Substitutions in a minibinder against a dienelactone hydrolase domain-containing protein

The target is a dienelactone hydrolase domain-containing protein from an unclassified Pseudonocardia.

Target sequence: MSDHGPGHHHAHGPANRGRVVHTTSAPLFVTGEDTAPEAVVVVHGEPGIDAGLEADIRTLAAGGRLVVVPYLYFRDGGPDYPQYDLAEAAFARLDPTDVDADVDGAVDHLTGRLGFDRSALRLAATGGGRPGAARAAHRLGLPDPLPLDRPHHADQTRTLR

Starting binder sequence: MKIPERNVEQVKSDPELKEELKEEFPEFFEDGELTMESAKKQEGNKEKTKEMMTYIFFYFYGR

Computed backbone of the complex, before any changes:
């Protein structure tokens, strides 16, 4: 594994240092121990997987959870959008079918590859990620997603239910 | 599937990555360069396009 890009890496260097796992859909940002007793799939919002979300993820993982976040911006080439106007526009352009596939890829990693029982799995979401998390919870018969306590600019709950 | 402009810019600015991609994904290059136009010729090759995008993504963000 290599992180090659000093001078070519602008917004994403030190803040995005978790481990990245390949799937058949979007890659995953993974934090915590594969042997944790519980797991959480986080569906990110408009900023993407930025430093603020990484801090929330580390807190969740410290509580004895393996935390997995699909890179919803993978098709845009990035982990995040640091400017709110760009983040709102980029999130609005996401294809819900791709979001669903990416969330399903994260769940499959946990249940298929790592063997987590569905009873040990939760969804969580922030911002515009909430509708996609809710769709996945309903589709997979999981509890309602946990809301993450991280502010964001866009409120998208009224349009994606 | 379409390679994002951000990926093309990343490759343009990173000669080592460019050489690795030319070896692994030569079909995306024209005259030794990856551009939106050269990549457009491969739009129907969805699996290879995803493979290259994944390579670029892991190059910059895969720890």
């Amino acid at each position: 594994m290599s992180d090659h890009g000093p001078g070519h890496h602008h917004a994403h260097g030190p803040a995005n240092r978790g481990r990245v796992v390949h799937t058949t859909s979007a890659p995953l940002f993974v934090t915590g121990e594969d042997t944790a007793p519980e797991a959480v799939v986080v569906v990110h919002g408009e900023p993407g997987i930025d430093a603020g979300l990484e801090a929330d993820i580390r807190t969740l993982a410290a509580g004895g959870r393996l935390v997995v976040v699909p890179y919803l911006y993978f098709r845009d080439g990035g982990p995040d959008y640091p400017q709110y106007d760009l983040a709102e526009a980029a999130f609005a352009r996401l294809d819900p079918t791709d979001v669903d596939a990416d969330v399903d890829g994260a769940v499959d990693h946990l249940t298929g590859r790592l063997g987590f029982d569905r009873s040990a799995l939760r969804l969580a979401a922030t911002g515009g990620g909430r509708p996609g998390a809710a769709r996945a919870a309903h589709r997979l018969g999981l509890p309602d997603p946990l809301p993450l306590d991280r502010p964001h600019h866009a409120d998208q709950t009224r349009t994606l239910r | 599937m379409k390679i994002p402009e951000r990926n093309v810019e990343q490759v343009k600015s990173d000669p080592e990555l460019k050489e690795e991609l030319k070896e692994e994904f030569p079909e995306f290059f024209e005259d030794g360069e990856l551009t939106m136009e050269s990549a457009k010729k491969q739009e129907g090759n969805k699996e290879k396009t995803k493979e290259m995008m994944t390579y670029i993504f892991f190059y910059f963000y895969g720890r």

Every structure we discuss, and every change in binding, comes from prediction rather than measurement.

1. Versus the starting design, our first baseline, a binder with F60→Y and Y61→F is predicted to bind far worse. Both positions are in helix 4, where F60 only grazes the target's H8 and Y61 rests its ring against the target's P79. The variant adds a hydroxyl to one ring and removes it from the next, yet it can no longer be placed reliably on the target. We have no new contacts to read, and cannot tell which substitution is responsible. The baseline stays.

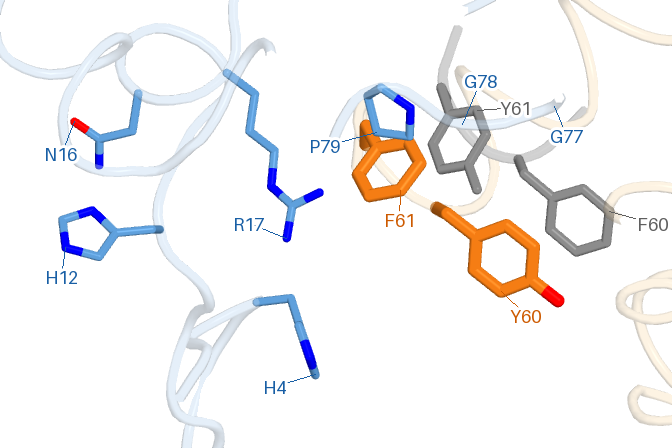
F60→Y and Y61→F, with old side chains in gray, new ones in orange, and target residues, including H4, G78 and P79, in blue. The close-ups each come from a single predicted structure, whose polar contacts are dashed; a bond that most other predictions lack is treated as absent in the text.

2. For D14→N with F57→W, the model gives severely impaired binding to the target. The binder's D14 lies in a loop and brushes target H4 and H8. F57, in helix 4, nestles among target V20, P27, Y71, F74 and G78, a largely nonpolar patch that suits a phenyl ring. No dependable bound arrangement emerges for the variant. Tryptophan may be too bulky for the patch, but we cannot separate its effect from the loop change. Neither is kept.

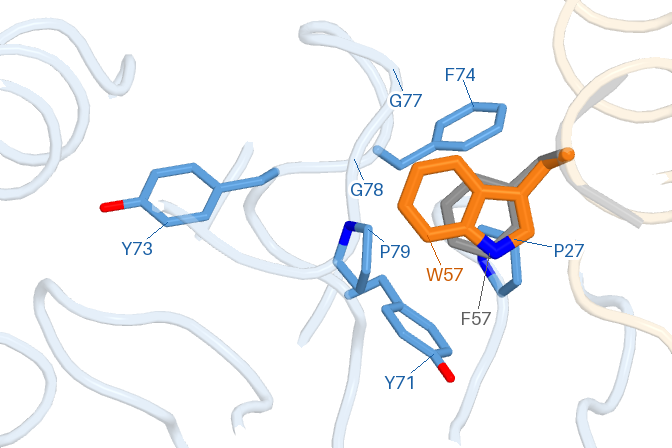
F57→W near target P27, Y71, F74 and G78, with the variant laid onto the earlier design's pose.

3. The M53→L substitution reduces predicted affinity for the target. From helix 4, methionine touches both F74 and R75 of the target, whereas leucine reaches only R75. Nearby, the binder's K50 loses its packing against target S25 and its hydrogen bond to that residue's backbone. A long, flexible side chain plausibly fits here better than a shorter, branched one. We keep methionine.

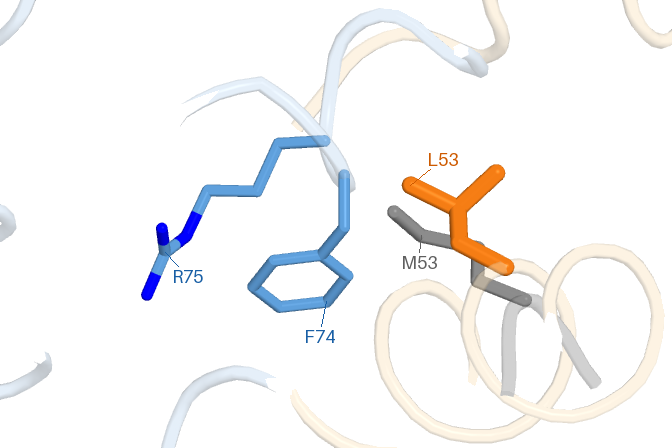
M53→L beside target F74 and R75.

4. With D14→E and F60→S, the predicted binding outlook is strongly negative. Both original residues are at the fringe of the interface, D14 near target H4 and H8, and F60 near H8. The variant has no trustworthy placement, and such light contacts hardly explain so large a loss. Trading a large hydrophobic ring for a small polar group could unsettle helix 4, although the longer acid at position 14 may also contribute. Both are dropped.

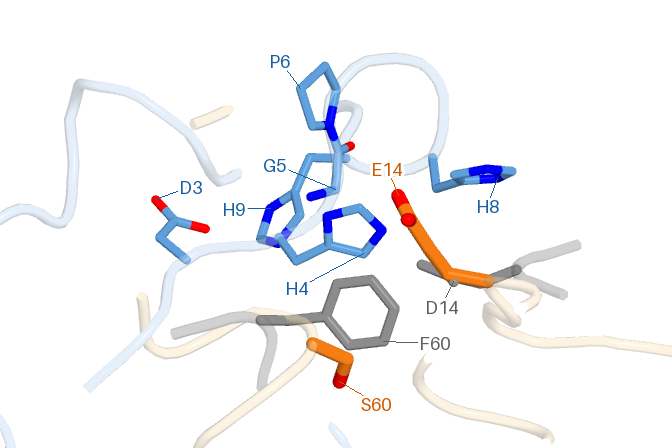
D14→E and F60→S near target H4, H8 and H9, with the variant laid onto the earlier design's pose.

5. It seems from the prediction that the R6→Y and D14→S variant binds the target much less strongly than the baseline. R6, in the binder's helix 1, lies along target G77 and G78 and hydrogen bonds to the backbone of D76. Arginine suits such a loop, since glycines leave the backbone accessible to its long, hydrogen-donating side chain. Tyrosine may be unable to copy that, but the variant's position is uncertain and D14 changes too. The baseline stands.

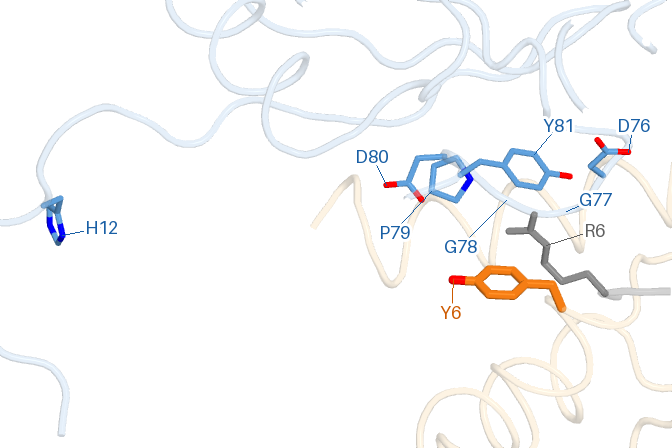
R6→Y beside the target stretch from D76 to Y81.

6. Once K50→N and Y61→V are made in helix 4, the modelled interaction with the target is undermined. K50 hydrogen bonds to the backbone of target T24 and S25 and leans on S25 and F74. Asparagine bonds to the backbone of T23 and S25 but supplies none of that packing, while valine at 61 still meets target P79. The binder shifts, bringing its T54 against target H22 and its F57 against P79. Meanwhile its R6 loses the bond to target D76, and its F58 leaves target H22 and P27. Shorter side chains may force a poorer seating, and neither is retained.

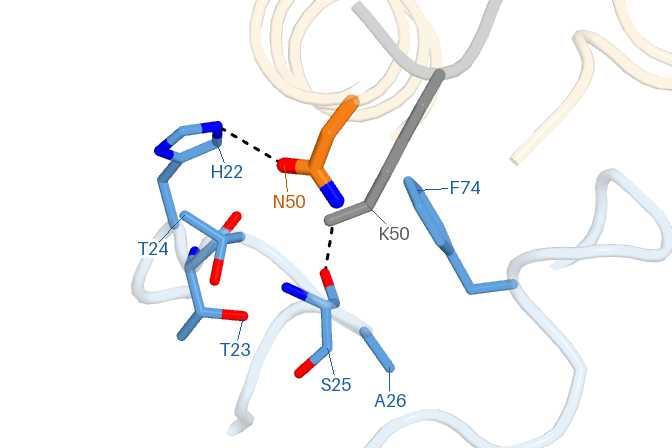
K50→N with target T23, T24, S25 and F74.

7. Versus the baseline, the F58→K and F60→L variant is expected to bind worse. F58, in helix 4, covers target V20, V21, H22 and P27, along a strand and the loop that follows. Lysine keeps only V20, leucine at 60 gives up the faint touch on target H8, and the binder moves. The likeliest cause is a slender, charged chain replacing a broad ring on a mostly nonpolar surface, though the pair does not isolate it. We discard both.

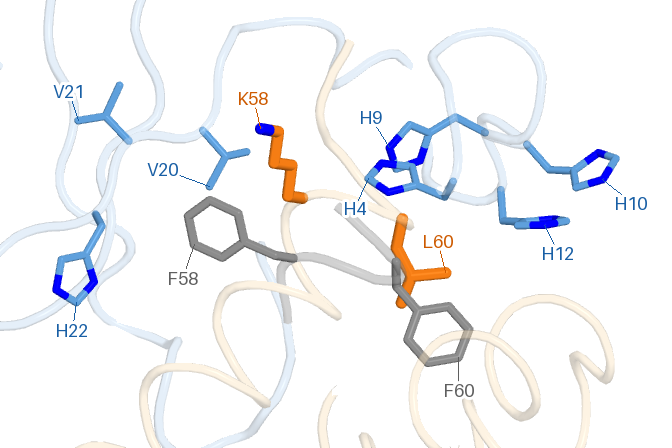
F58→K and F60→L with target residues including V20, V21 and H22.

8. For E20→R, the model gives improved binding to the target. Position 20 is in the binder's helix 2, and neither glutamate nor arginine makes lasting contact with the target. The new contact appears elsewhere, as the binder's terminal R63 settles against target F29. Reversing a charge could alter the binder's internal interactions or its overall electrostatics, but the contacts do not establish a mechanism. E20→R is carried forward into the new baseline.

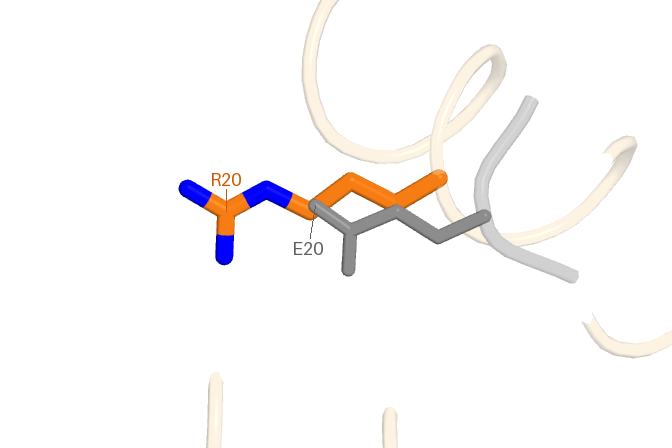
E20→R, with no target residue close enough to be drawn.

9. The paired substitutions T49→S and M53→L sharply reduce predicted affinity for the target. Position 49, in helix 4, has no persistent target contact as either threonine or serine. Leucine at 53 this time holds target F74 and lets go of R75. Other packing disappears too: binder P4 with target R75, binder K50 with target F74, and binder F57 with target G78. Again leucine seems unable to span what methionine spans, and serine might add an indirect cost. Neither goes forward.

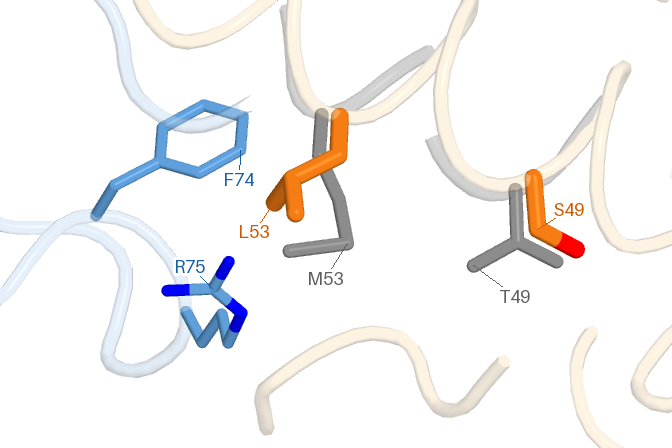
M53→L and T49→S with target F74 and R75.

10. With M53→L alone, now on the baseline containing R20, the predicted binding outlook is negative. Leucine touches target R75 but not F74. The binder's K50 loses its hydrogen bonds to the backbone of target T24 and S25 and ends up near R75, another positive charge. The binder's R6 trades its contact with target G78 for packing and a hydrogen bond with Y81, which evidently does not compensate. The loss is smaller than in variant 9, suggesting that T49→S does additional harm there. Methionine stays.

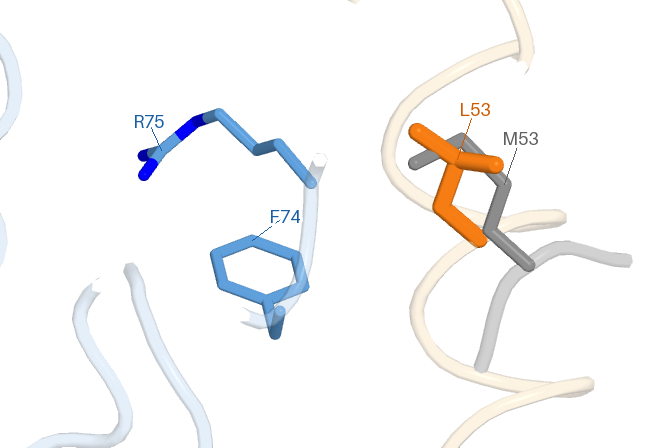
M53→L next to target F74 and R75.

11. It seems that the F57→L variant binds the target far less strongly than the baseline, according to the model. In this baseline, F57 sits against target P27, Y71, F74 and G78. Leucine retains P27 and Y71 only. As the binder shifts, its P4 moves from target R75 to G77, its R6 loses the bond to target D76, and its F58 slips off target V21. Leucine is hydrophobic too, so the patch appears to need the size or flat shape of the ring as well. We keep F57.

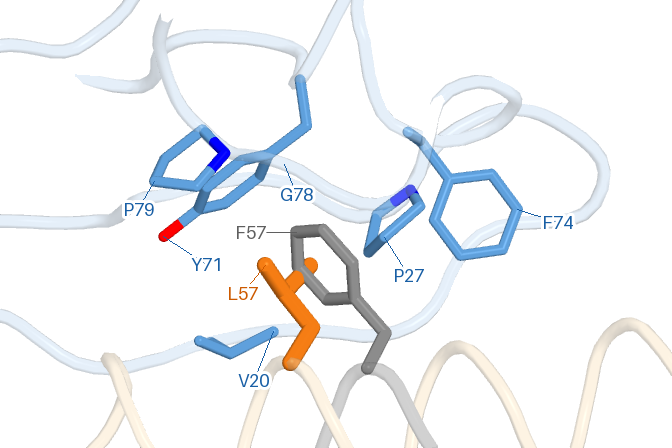
F57→L among target P27, Y71, F74 and G78.

12. Once F57→V is made, the computed interaction with the target is severely undermined. Valine is smaller still, and of the ring's target partners it reaches only Y71. The binder again changes position. Its R6 leaves target D76 and G78 for Y81, its P4 picks up target G77, and its M53 loses target R75. An underfilled patch apparently disturbs even the contacts made by helix 1. The baseline is unchanged.

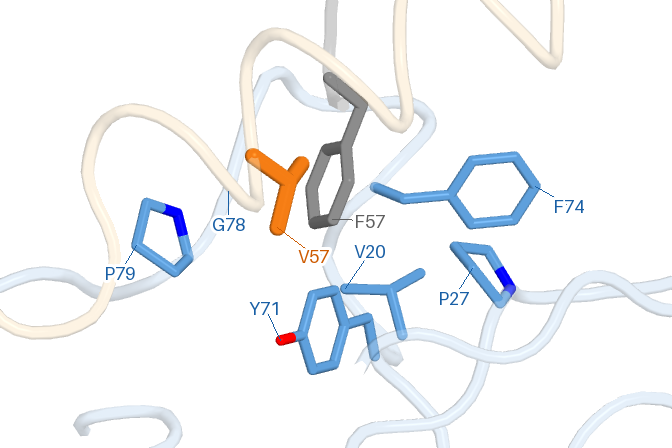
F57→V among target P27, Y71, F74 and G78.

13. Versus the baseline, F57→I is predicted to bind far worse. Isoleucine has one more carbon than valine, yet it too touches only target Y71. In the shifted complex, binder M1 meets target F74, binder P4 meets target G77, and binder N7 hydrogen bonds to the G77 backbone. Against that, the binder's P4 and M53 both lose target R75, and its R6 loses the bond to target D76. Leucine, valine and isoleucine all point to the same inference: a branched aliphatic group cannot stand in for this ring. F57 remains.

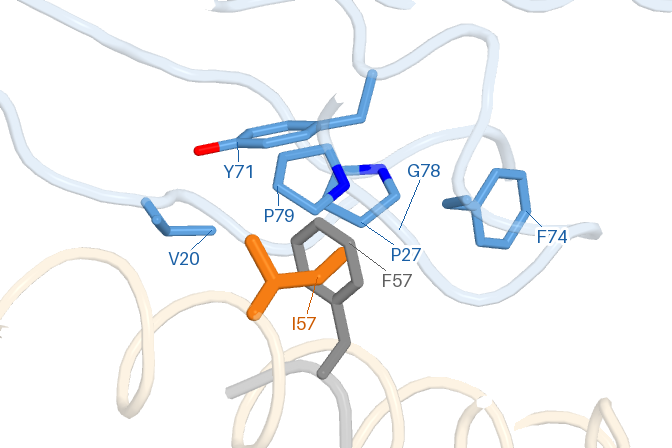
F57→I among target P27, Y71, F74 and G78.

14. For F25→Y with M52→I, the model gives improved binding to the target. Binder position 25 is in a loop and position 52 is in helix 4, and neither holds a contact with the target before or after. The contacts therefore leave the gain unexplained. An added hydroxyl or a less flexible hydrophobic side chain might steady the binder's own fold, but we cannot credit either separately. Both join E20→R in the baseline.

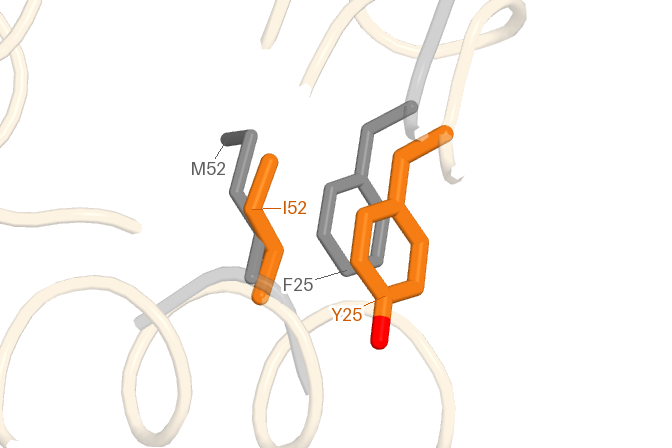
F25→Y and M52→I, with no target residue near enough to be drawn.

15. The paired substitutions N7→S and M53→R reduce predicted affinity for the target. In helix 1, position 7 just skims target G77 with either side chain. M53 contacts target F74 in this baseline, while arginine lies against R75 instead. The binder's P4 loses that same R75, and its K50 loses hydrogen bonds to the backbone of target T23 and T24. Exchanging a nonpolar contact for a pairing of two positive side chains is a plausible cost, although N7→S is not tested alone. We take neither.

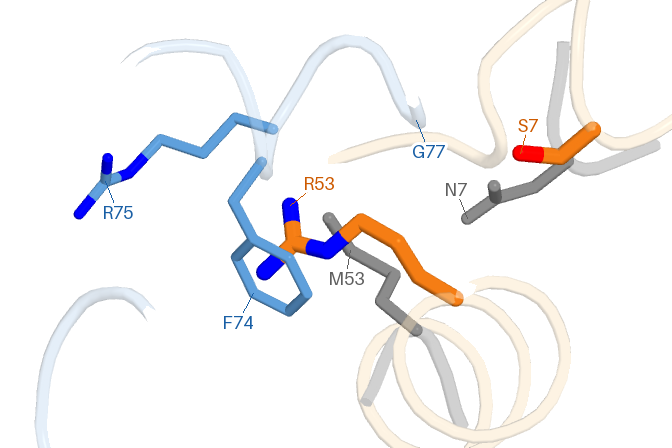
M53→R and N7→S with target F74, R75 and G77.

16. With R6→F, the predicted binding outlook is strongly negative. In the current baseline, R6 hydrogen bonds to the backbone of target D76 and D80 while lying over G77 and G78. Phenylalanine still covers those glycines and adds P79, but its ring cannot make the hydrogen bonds. The binder repositions: its F57 gains target V20 and F29, its K50 stops packing against target S25, and its F58 loses target V21 and P27. This single substitution suggests that arginine's polar tip helps align the binder in a way that packing alone does not. R6 is retained.

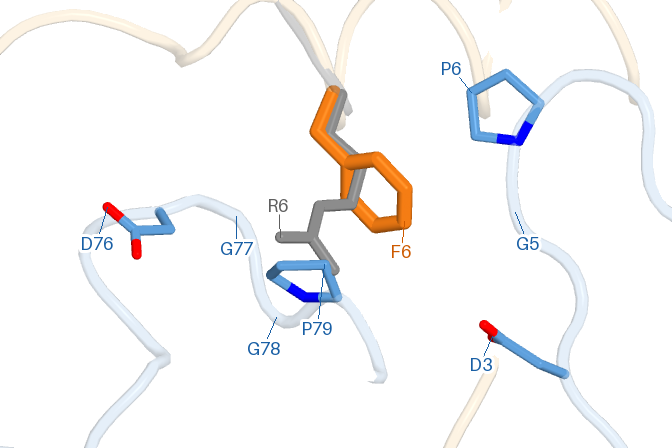
R6→F near target D76, G77, G78 and P79, with the old binder laid onto the new pose.

17. It seems from the model that the Y59→F and R63→W variant binds the target much less strongly than the baseline. Position 59, in helix 4, has no stable target contact here with either ring. The terminal R63 hydrogen bonds to the backbone of target R17, rests on F29 and forms a salt bridge with E54. Tryptophan gives all of that up for a glancing touch on target G18, and the binder's F58 also loses target P27. The missing arginine is the more likely cause, though the two substitutions are not separated. Neither is kept.

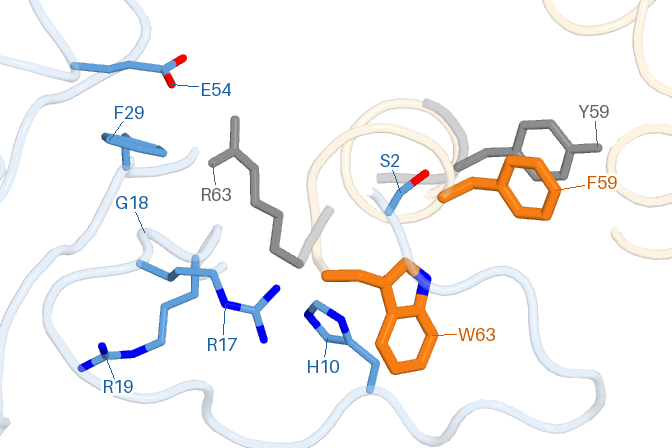
R63→W and Y59→F with target residues including R17, G18, F29 and E54.

The best design overall is variant 14, which carries E20→R, F25→Y and M52→I. It is predicted to bind far better than the starting design, and its interface is modelled with confidence.

Final binder sequence: MKIPERNVEQVKSDPELKERLKEEYPEFFEDGELTMESAKKQEGNKEKTKEIMTYIFFYFYGR

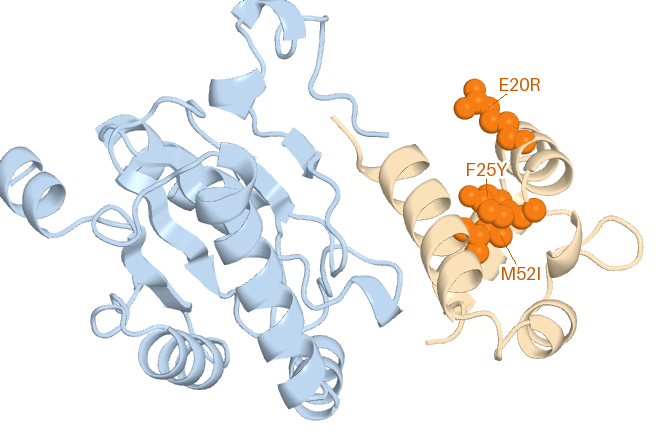
The whole final complex, with the target in pale blue, the binder in pale orange, and the side chains that differ from the start as orange spheres.

So what does this target want from a binder? The predictions favor an aromatic center on helix 4, with F57 against target P27, Y71, F74 and G78, and F58 across target V20, V21, H22 and P27. On either side, they favor a flexible, nonpolar M53 at target F74 and retain Y61 at target P79.

Around that center, they favor long, positively charged side chains that can reach the target's backbone. Binder R6 bonds to target D76 and D80, with binder P4 packed nearby against target R75 and D76. Binder K50 bonds to target T23, T24 and S25, and binder R63 bonds to target R17 while pairing with E54. The evidence is most direct for binder positions 6, 53 and 57, which are changed singly. Positions 50, 58, 61 and 63 are changed only alongside another residue.

The predictions argue against smaller aliphatic residues at 57, leucine at 53 and an aromatic ring at 6. More tentatively, they discourage tryptophan at 57 or 63, a positive charge at 53 or 58, and shorter side chains at 50 and 61. Light contact is no guarantee of freedom either, since every pair that alters binder D14 or F60 fares worse. What the predictions favor is keeping the contact residues intact, with the gains coming from positions that make no lasting contact with the target.